Engineer: This site mixes exposed hydrophobic side chains with acidic and basic ones, so a binder has to cover greasy surface without stranding a charge. The target is an SCO4402 family protein from Streptomyces, and the binder is a 90-residue minibinder.

Target sequence: MSEEEIRLPEMRAGVIAAVQALADGEYQRRVWIDRIYPTPGYFDDFTLTFNILEDAAILDDPYAAIGRTLASEGEATALSALSDRLVRIIQEVGAESPDGAFLASPSWNGVIEAARSALALMTR

Starting binder: QKSKLYARFERSDDTQRYSIYRRGDDGDDEFLATVELEIDTDDGKVRIYVEDDDDDAYPKFEANAKDEDELWKAKMELRRALKKALAKLQ

Predicted starting complex, target first:
């Protein structure tokens, strides 16, 4: 299934951007932690990135998003794995914790790797 | 350049709200502004309000909350409003 068959292609682009942010540890440290932004008015953090995924309604049941924002069962499986890792780390670290606490968790690299796997499927 | 501005997010059934602060020394952060998305169940509209001036009676953006694509775009417009407010406050 190609992106031309996706009902909500702008939402799919937003999901890909959020997954890309989760897949990039150097970006996270530079932008989320050090707040070193490329332009005035730029802003991003873990909450903003996570909210994109929540607003796209793909975290609870990504298989229901096939045809809407996701192109295949492979993408849905990869995002299900990412969602599971995100739910677990939020429970472990605490939803109100600063971004640095998430990045410092031994579980955070698993989030990055799940995001990289999803990104590879969504951008081929 | 390292920014001293940040935002906190709050969500309820019909609202999404980013509150903008300036980081202060010793934890005395200053509240500066709010950008908010509201869903009005009476008329089925989603609206964005920016409270960095005293005129919050007129929304900066309005869309049909029952249309999945329009609702998504409204949520993206909330993020754009946040970024615009952050740029103005620098």
């Amino acid at each position: 299934m190609s992106e031309e068959e996706i009902r909500l292609p702008e939402m799919r682009a937003g999901v890909i951007a959020a997954v890309q942010a989760l897949a990039d540890g150097e970006y996270q440290r530079r932008v989320w932690i050090d707040r070193i932004y490329p332009t005035p008015g730029y802003f991003d953090d873990f909450t903003l990135t996570f909210n994109i995924l929540e607003d796209a309604a793909i975290l609870d049941d990504p298989y229901a998003a096939i045809g809407r924002t996701l192109a295949s069962e492979g993408e849905a499986t990869a995002l299900s794995a990412l969602s599971d890792r995100l739910v677990r780390i939020i429970q472990e670290v605490g939803a109100e914790s600063p971004d640095g606490a998430f990045l410092a968790s031994p579980s955070w690299n698993g989030v990055i790797e799940a995001a990289r796997s999803a990104l590879a499927l969504m951008t081929r | 350049q390292k920014s001293k501005l940040y935002a906190r997010f709050e969500r309820s059934d019909d609202t999404q709200r980013y509150s903008i602060y300036r980081r202060g020394d010793d934890g005395d952060d200053e509240f500066l502004a709010t950008v908010e998305l509201e869903i009005d169940t009476d008329d089925g509209k989603v609206r964005i309000y920016v409270e960095d001036d005293d005129d919050d009676a007129y929304p900066k953006f309005e869309a049909n909350a029952k249309d999945e694509d329009e609702l998504w775009k409204a949520k993206m417009e909330l993020r754009r409003a946040l970024k615009k407010a952050l740029a103005k406050l620098q």

Analyst: All structures and binding effects here are computed, and only experiments could confirm them. In the starting model, the binder's helix lies along the target's Leu8, Met11, Phe43, Leu48, Ile52 and Asp55, while its first two strands reach Thr47, Asn51 and Asp55. Each step is compared with the working design, the best so far.

Engineer: What does p.Trp72Pro do in the binder's helix?

Analyst: Predicted affinity falls sharply. Trp72 rests against the target's Met11, Asp55 and Ala56, and with proline no reliable pose emerges. Proline probably both removes that cover and disrupts the helix.

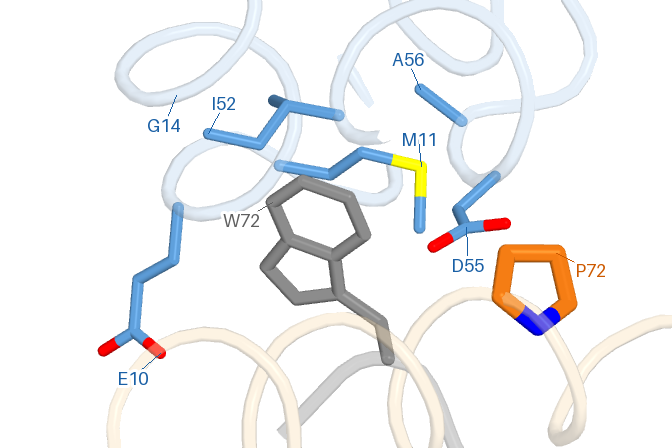
The p.Trp72Pro swap near target Met11, Asp55 and Ala56, with the old side chain gray, the new one orange and target residues blue. Only one of the repeated predictions is pictured each time, with dashes for its possible hydrogen bonds; the text counts only contacts that most of the models share.

Engineer: And p.Leu5Glu with p.Gln16Val, in the strands?

Analyst: The calculation strongly disfavors the pair. Leu5 grazes the target's Arg35 and Phe43, and Gln16 hydrogen-bonds to its Asp55. Neither replacement keeps a steady contact, and the binder sits differently. Valine cannot make that hydrogen bond, but either swap could be responsible.

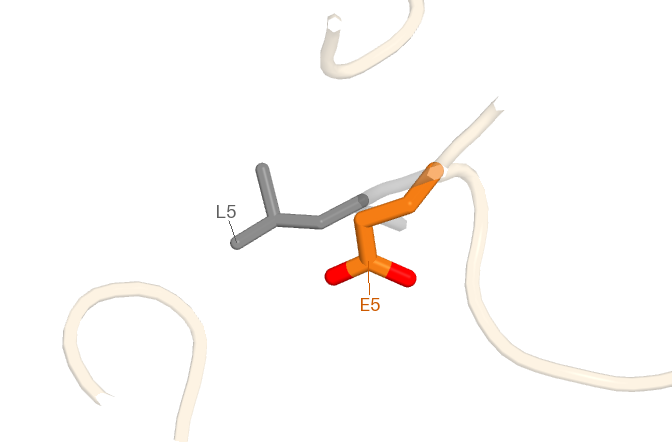
The p.Leu5Glu swap, with the old binder laid onto the new pose and no target residue close enough to draw.

Engineer: What about p.Leu82Ile, farther along the helix?

Analyst: Predicted affinity falls. Leu82 leans on the target's Phe43, whereas isoleucine only brushes Leu48. They are equally large, so branching close to the backbone may be the difficulty.

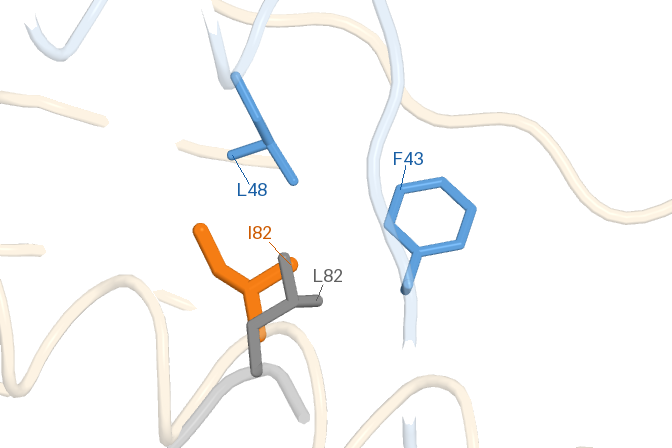
The p.Leu82Ile swap beside target Phe43 and Leu48.

Engineer: How does p.Lys75Tyr fare?

Analyst: It is heavily disfavored by the calculation. The helix's Lys75 lies against the target's Asp55 and forms a salt bridge with it, while the tyrosine variant has no dependable pose. A rigid, neutral ring seems a poor substitute for a flexible cation here.

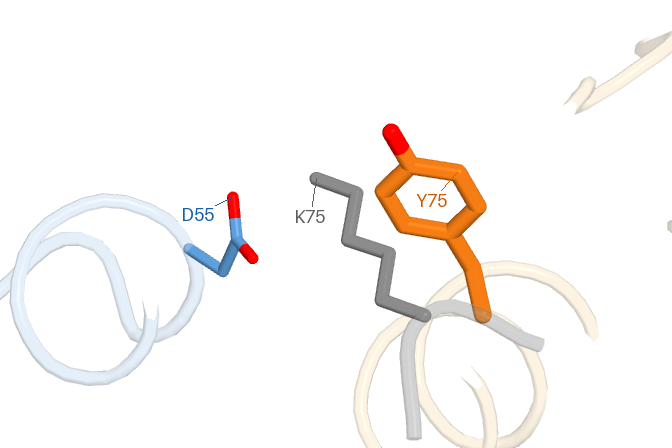
The p.Lys75Tyr swap near target Asp55, with the variant laid onto the earlier pose.

Engineer: Suppose the helix takes p.Glu68Asp, p.Trp72Asp and p.Lys83Glu together.

Analyst: Predicted affinity drops steeply, and the binder cannot be placed with confidence. Its Glu68 normally pairs with the target's Arg7 and Arg68, Trp72 covers Met11, and Lys83 skims Gly41 and Phe43. An acid at 72 might be repelled by the target's Asp55, though that swap is not isolated.

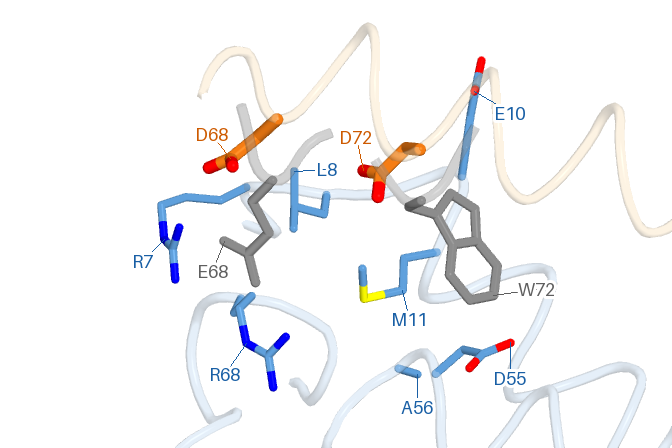
The p.Trp72Asp and p.Glu68Asp swaps near target Arg7, Met11, Asp55 and Arg68, with the variant laid onto the earlier pose.

Engineer: What happens with p.Phe9Met in the first strand?

Analyst: Predicted affinity is about level. Methionine meets the target's Thr47 and Asn51 just as phenylalanine does, although the binder's Arg79 stops resting on Asn51. A ring appears unnecessary, but the starting binder remains the working design.

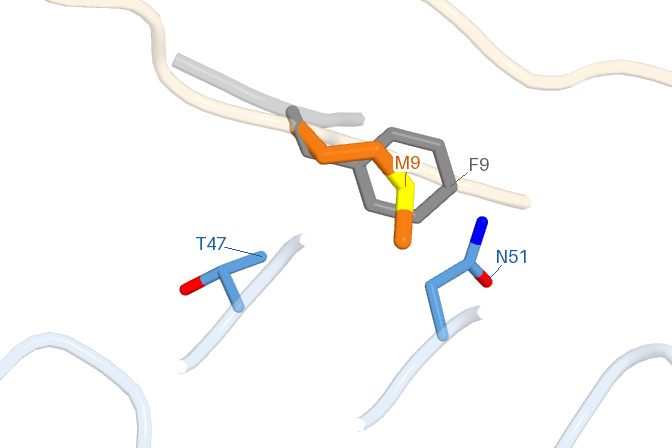
The p.Phe9Met swap beside target Thr47 and Asn51.

Engineer: And p.Phe9Leu combined with p.Asp69Glu and p.Ala87Arg?

Analyst: The calculation disfavors this set by a wide margin. Leu9 loses hold of the target's Thr47 and Asn51, and Arg87, replacing an alanine near Gly41, approaches the like-charged Arg35. Glu69 gains hydrogen bonds to the backbone of target Glu10 and Met11, despite Glu10's charge. The pose shifts, costing the binder's Arg11 its salt bridge to Asp55, and no single swap can be blamed.

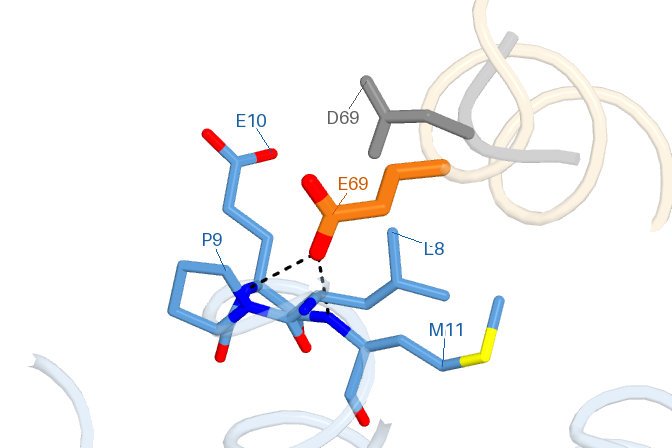
The p.Asp69Glu swap beside target Leu8, Pro9, Glu10 and Met11.

Engineer: What comes of p.Arg23Gln, p.Glu68Asn and p.Arg79Glu?

Analyst: A large fall in predicted affinity, with no trustworthy pose. Gln23 removes a positive charge near the target's Arg35, but Asn68 cannot keep the salt bridges to its Arg7 and Arg68. The binder's Arg79 spans Leu48, Asn51 and Ile52 and pairs with Asp55, so glutamate there would plausibly turn attraction into repulsion.

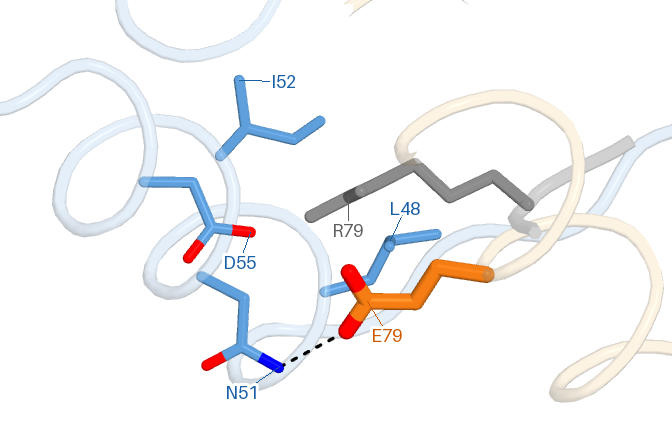
The p.Arg79Glu swap near target Leu48, Asn51, Ile52 and Asp55.

Engineer: What does p.Trp72Leu do?

Analyst: Predicted affinity rises, and this becomes the working design. Leucine keeps the contact with target Met11 and trades Asp55 and Ala56 for Ala57 and Arg68. The binder's Asp69 gains a salt bridge to Arg7, although Arg79 lets go of Asn51. A compact, helix-friendly hydrophobic residue may seat this end better.

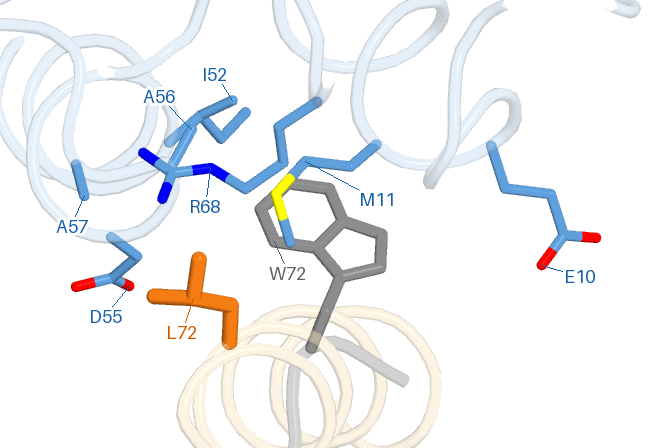
The p.Trp72Leu swap among target Met11, Asp55, Ala56, Ala57 and Arg68.

Engineer: How about p.Arg11Tyr in the first strand?

Analyst: It is strongly disfavored by the calculation. In the working design, Arg11 forms salt bridges with the target's Glu54 and Asp55, while tyrosine finds no lasting partner. The pose shifts and the binder's N-terminus leaves Asp34, Arg35 and Tyr37, suggesting that the charge helps position the whole sheet.

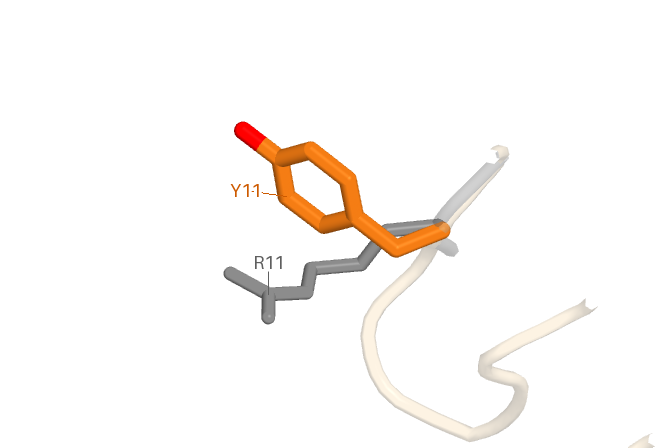
The p.Arg11Tyr swap, with the old binder laid onto the new pose and no target residue within drawing range.

Engineer: And p.Arg79His in the helix?

Analyst: The calculation favors it, so it is carried forward. Histidine retains the target's Leu48 and Ile52, regains Asn51, and hydrogen-bonds to Asp55 in place of the salt bridge. The binder's Tyr6 also reaches Phe43, and Leu82 reaches Leu48. A short polar ring may suit this boundary between greasy and acidic surface.

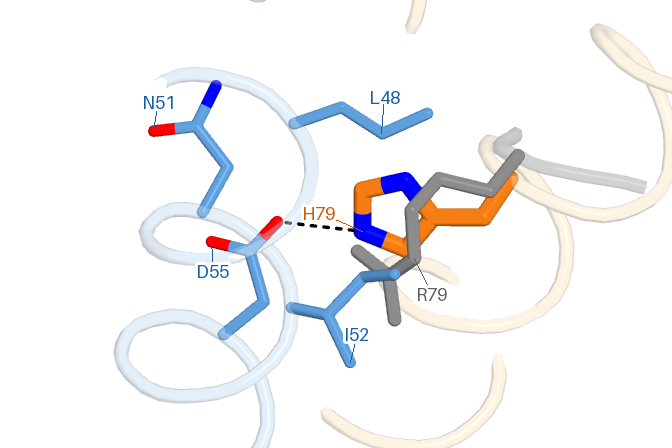
The p.Arg79His swap beside target Leu48, Asn51, Ile52 and Asp55.

Engineer: What if p.Leu72Tyr, p.His79Tyr and p.Leu86Gln come together?

Analyst: Predicted affinity falls a long way. On the target, Tyr72 keeps only Met11, Tyr79 loses Asn51 while still bonding to Asp55, and Gln86 keeps Phe43 but loses Gly41. The pose shifts and the binder's Tyr6 and Tyr18 lose hydrophobic contacts. The larger rings may push the helix out of place, but the effects cannot be separated.

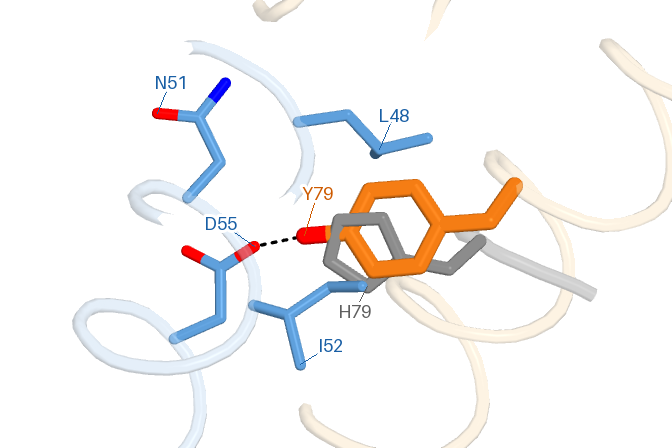
The p.His79Tyr swap near target Leu48, Asn51, Ile52 and Asp55.

Engineer: What does p.Gln1Tyr do at the N-terminus?

Analyst: The calculation disfavors it. Gln1 only skirts the target's Arg35, Ile36 and Tyr37, whereas Tyr1 makes a backbone hydrogen bond with Tyr37 and lies against Pro40. The binder's Leu86 loses Gly41, but the contacts do not readily explain the decline.

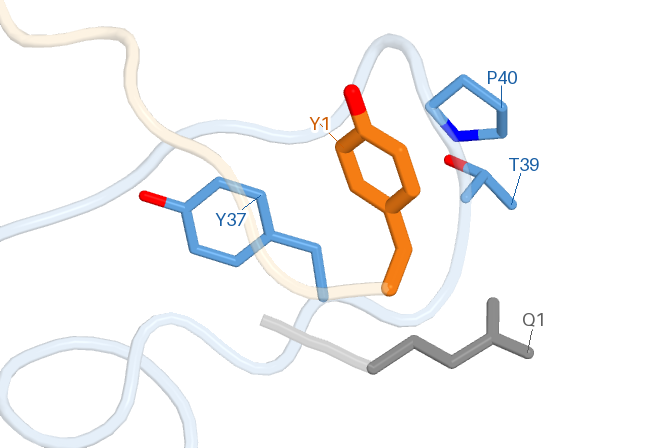
The p.Gln1Tyr swap beside target Tyr37, Thr39 and Pro40.

Engineer: And p.Asp69Glu paired with p.Met76His in the helix?

Analyst: Predicted affinity goes up, and both swaps join the working design. Glu69 keeps the salt bridge to target Arg7 but leaves Leu8. Met76 lies on Met11 and Ile52, while His76 lies on Glu10 and Met11. Histidine may be a better neighbor for that acid, though neither swap is isolated. The gain comes despite the binder's His79 losing Leu48 and its Leu86 losing Gly41.

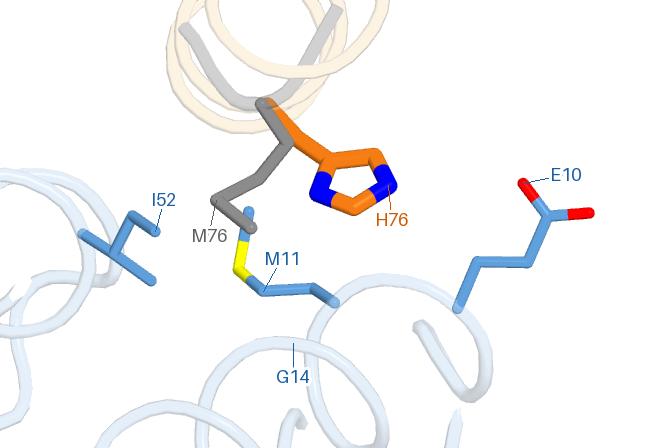
The p.Met76His swap near target Glu10, Met11 and Ile52.

Engineer: How do p.Lys75Arg and p.Ala87Gly compare?

Analyst: Predicted affinity is essentially unchanged, so neither is kept. Lys75 now simply rests against target Asp55, and arginine adds a salt bridge to it and a hydrogen bond to the Glu54 backbone. Gly87 grazes Gly41 as alanine does. The binder's Leu72 loses Met11, which, along with glycine's weak helix preference, could offset the new bonds.

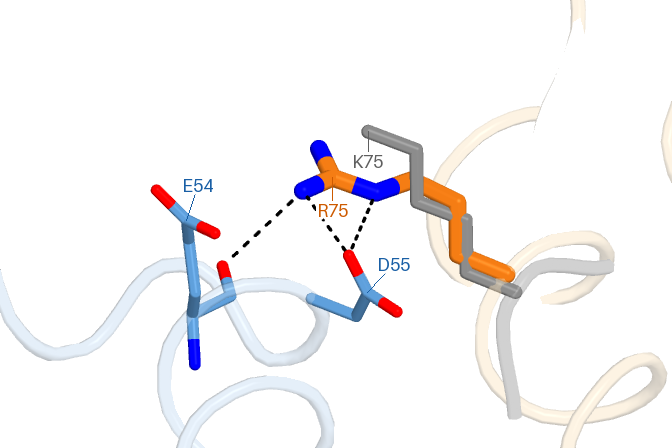
The p.Lys75Arg swap beside target Glu54 and Asp55.

Engineer: What about p.Ala7Tyr, p.Glu69Arg and p.Ala87Val?

Analyst: Together they are sharply disfavored by the calculation. Tyr7 keeps the target's Phe43 and adds hydrogen bonds to Asp45 and the Leu48 backbone, and Val87 settles against Gly41. However, Arg69 gives up the salt bridge to Arg7, and the binder's Tyr6, Phe9 and Tyr18 lose Phe43, Thr47 and Leu48, respectively. Crowding under the sheet and the charge reversal are both plausible causes.

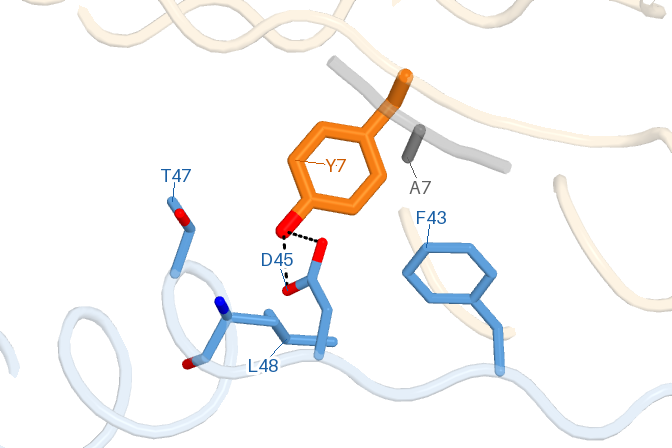
The p.Ala7Tyr swap among target Phe43, Asp45, Thr47 and Leu48.

Engineer: And p.Leu5Met with p.Leu72Trp and p.Lys75Asn?

Analyst: Predicted affinity plunges, and no convincing pose remains. Before the swaps, Leu5 lies loosely by the target's Arg35, Tyr37 and Phe43, Leu72 meets Met11 and Arg68, and Lys75 meets Asp55. The starting binder has a pose with Trp72, so losing the cation at 75 may matter, as it seems to with tyrosine. The combination leaves that unproven.

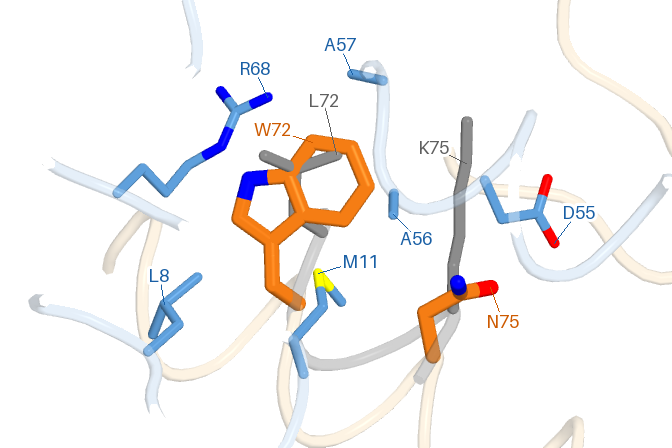
The p.Leu72Trp and p.Lys75Asn swaps near target Met11, Asp55 and Arg68.

Engineer: What do p.Lys4Ile, p.Tyr6Ile and p.Gln16Lys do in the strands?

Analyst: The calculation favors the trio, which enters the working design. Lys4 has no steady partner, but Ile4 rests on the target's Tyr37, and Ile6 keeps Phe43. Lys16 turns a faint contact with Asp55 into a salt bridge. The binder's Leu5 also gains a backbone hydrogen bond to Tyr37, though its Glu68 parts from target Arg68. Strand-friendly isoleucines and the added charge could each contribute.

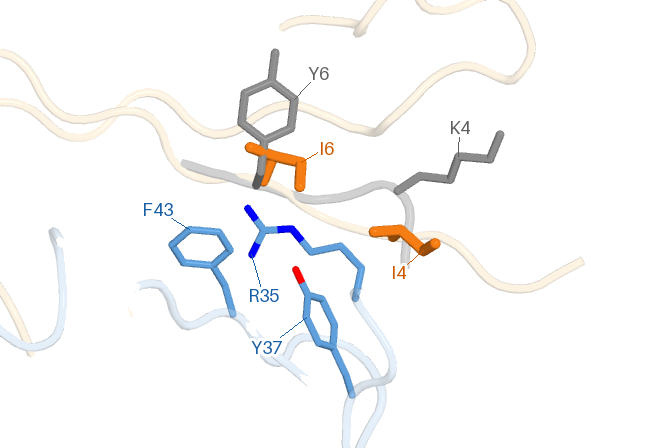
The p.Tyr6Ile and p.Lys4Ile swaps beside target Arg35, Tyr37 and Phe43.

Engineer: What does p.Thr41Glu do in a binder loop?

Analyst: Predicted affinity holds about steady, and the swap is not kept. Neither side chain makes a persistent contact with the target, which probably explains the indifference.

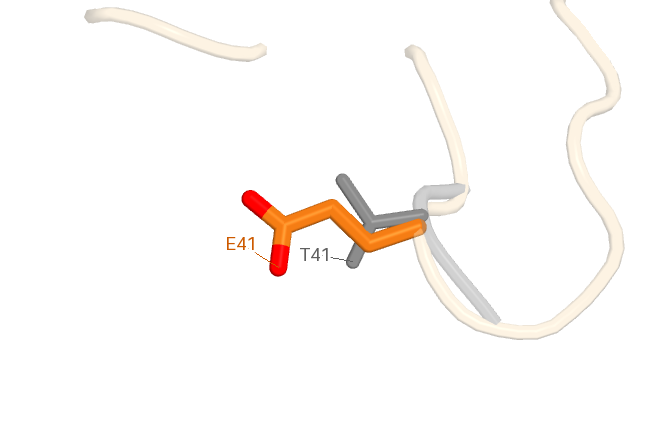
The p.Thr41Glu swap, with no target residue near enough to draw.

Engineer: Which design is best overall?

Analyst: The one carrying p.Lys4Ile, p.Tyr6Ile, p.Gln16Lys, p.Asp69Glu, p.Trp72Leu, p.Met76His and p.Arg79His. Its predicted affinity is far above the starting binder's, and its interface is modelled with confidence.

Final binder: QKSILIARFERSDDTKRYSIYRRGDDGDDEFLATVELEIDTDDGKVRIYVEDDDDDAYPKFEANAKDEEELLKAKHELHRALKKALAKLQ

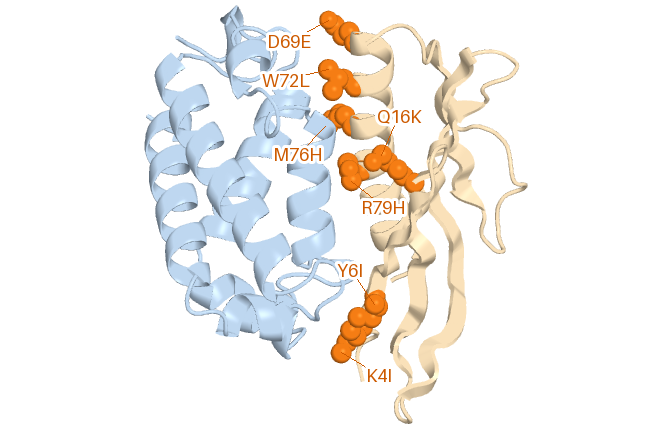
The whole final complex, with the target pale blue, the binder pale orange and side chains that differ from the start as orange spheres.

Engineer: So what does this target want from a binder?

Analyst: The predictions favor positive or hydrogen-bonding side chains around the target's Glu54 and Asp55, supplied by the binder's Arg11, Lys16, Lys75 and His79. Near the target's Met11, they favor a compact leucine at 72, in a design that also has His76 beside Glu10 and Glu69 paired with Arg7.

The target's Tyr37, Phe43 and Leu48 take mostly hydrophobic cover from the binder's Ile4, Ile6, Ala7, Tyr18, Leu82 and Leu86. At binder position 9, phenylalanine and methionine serve about equally against Thr47 and Asn51.

The calculation disfavors proline at 72, isoleucine at 82, and tyrosine at 1, 11 or 75. Acids facing the target's Asp55, a cation facing its Arg7, and tyrosine at binder position 7, 72 or 79 also look best avoided, although that evidence comes only from combined swaps. New contacts do not by themselves raise predicted affinity, so each swap needs judging by what happens across the whole interface.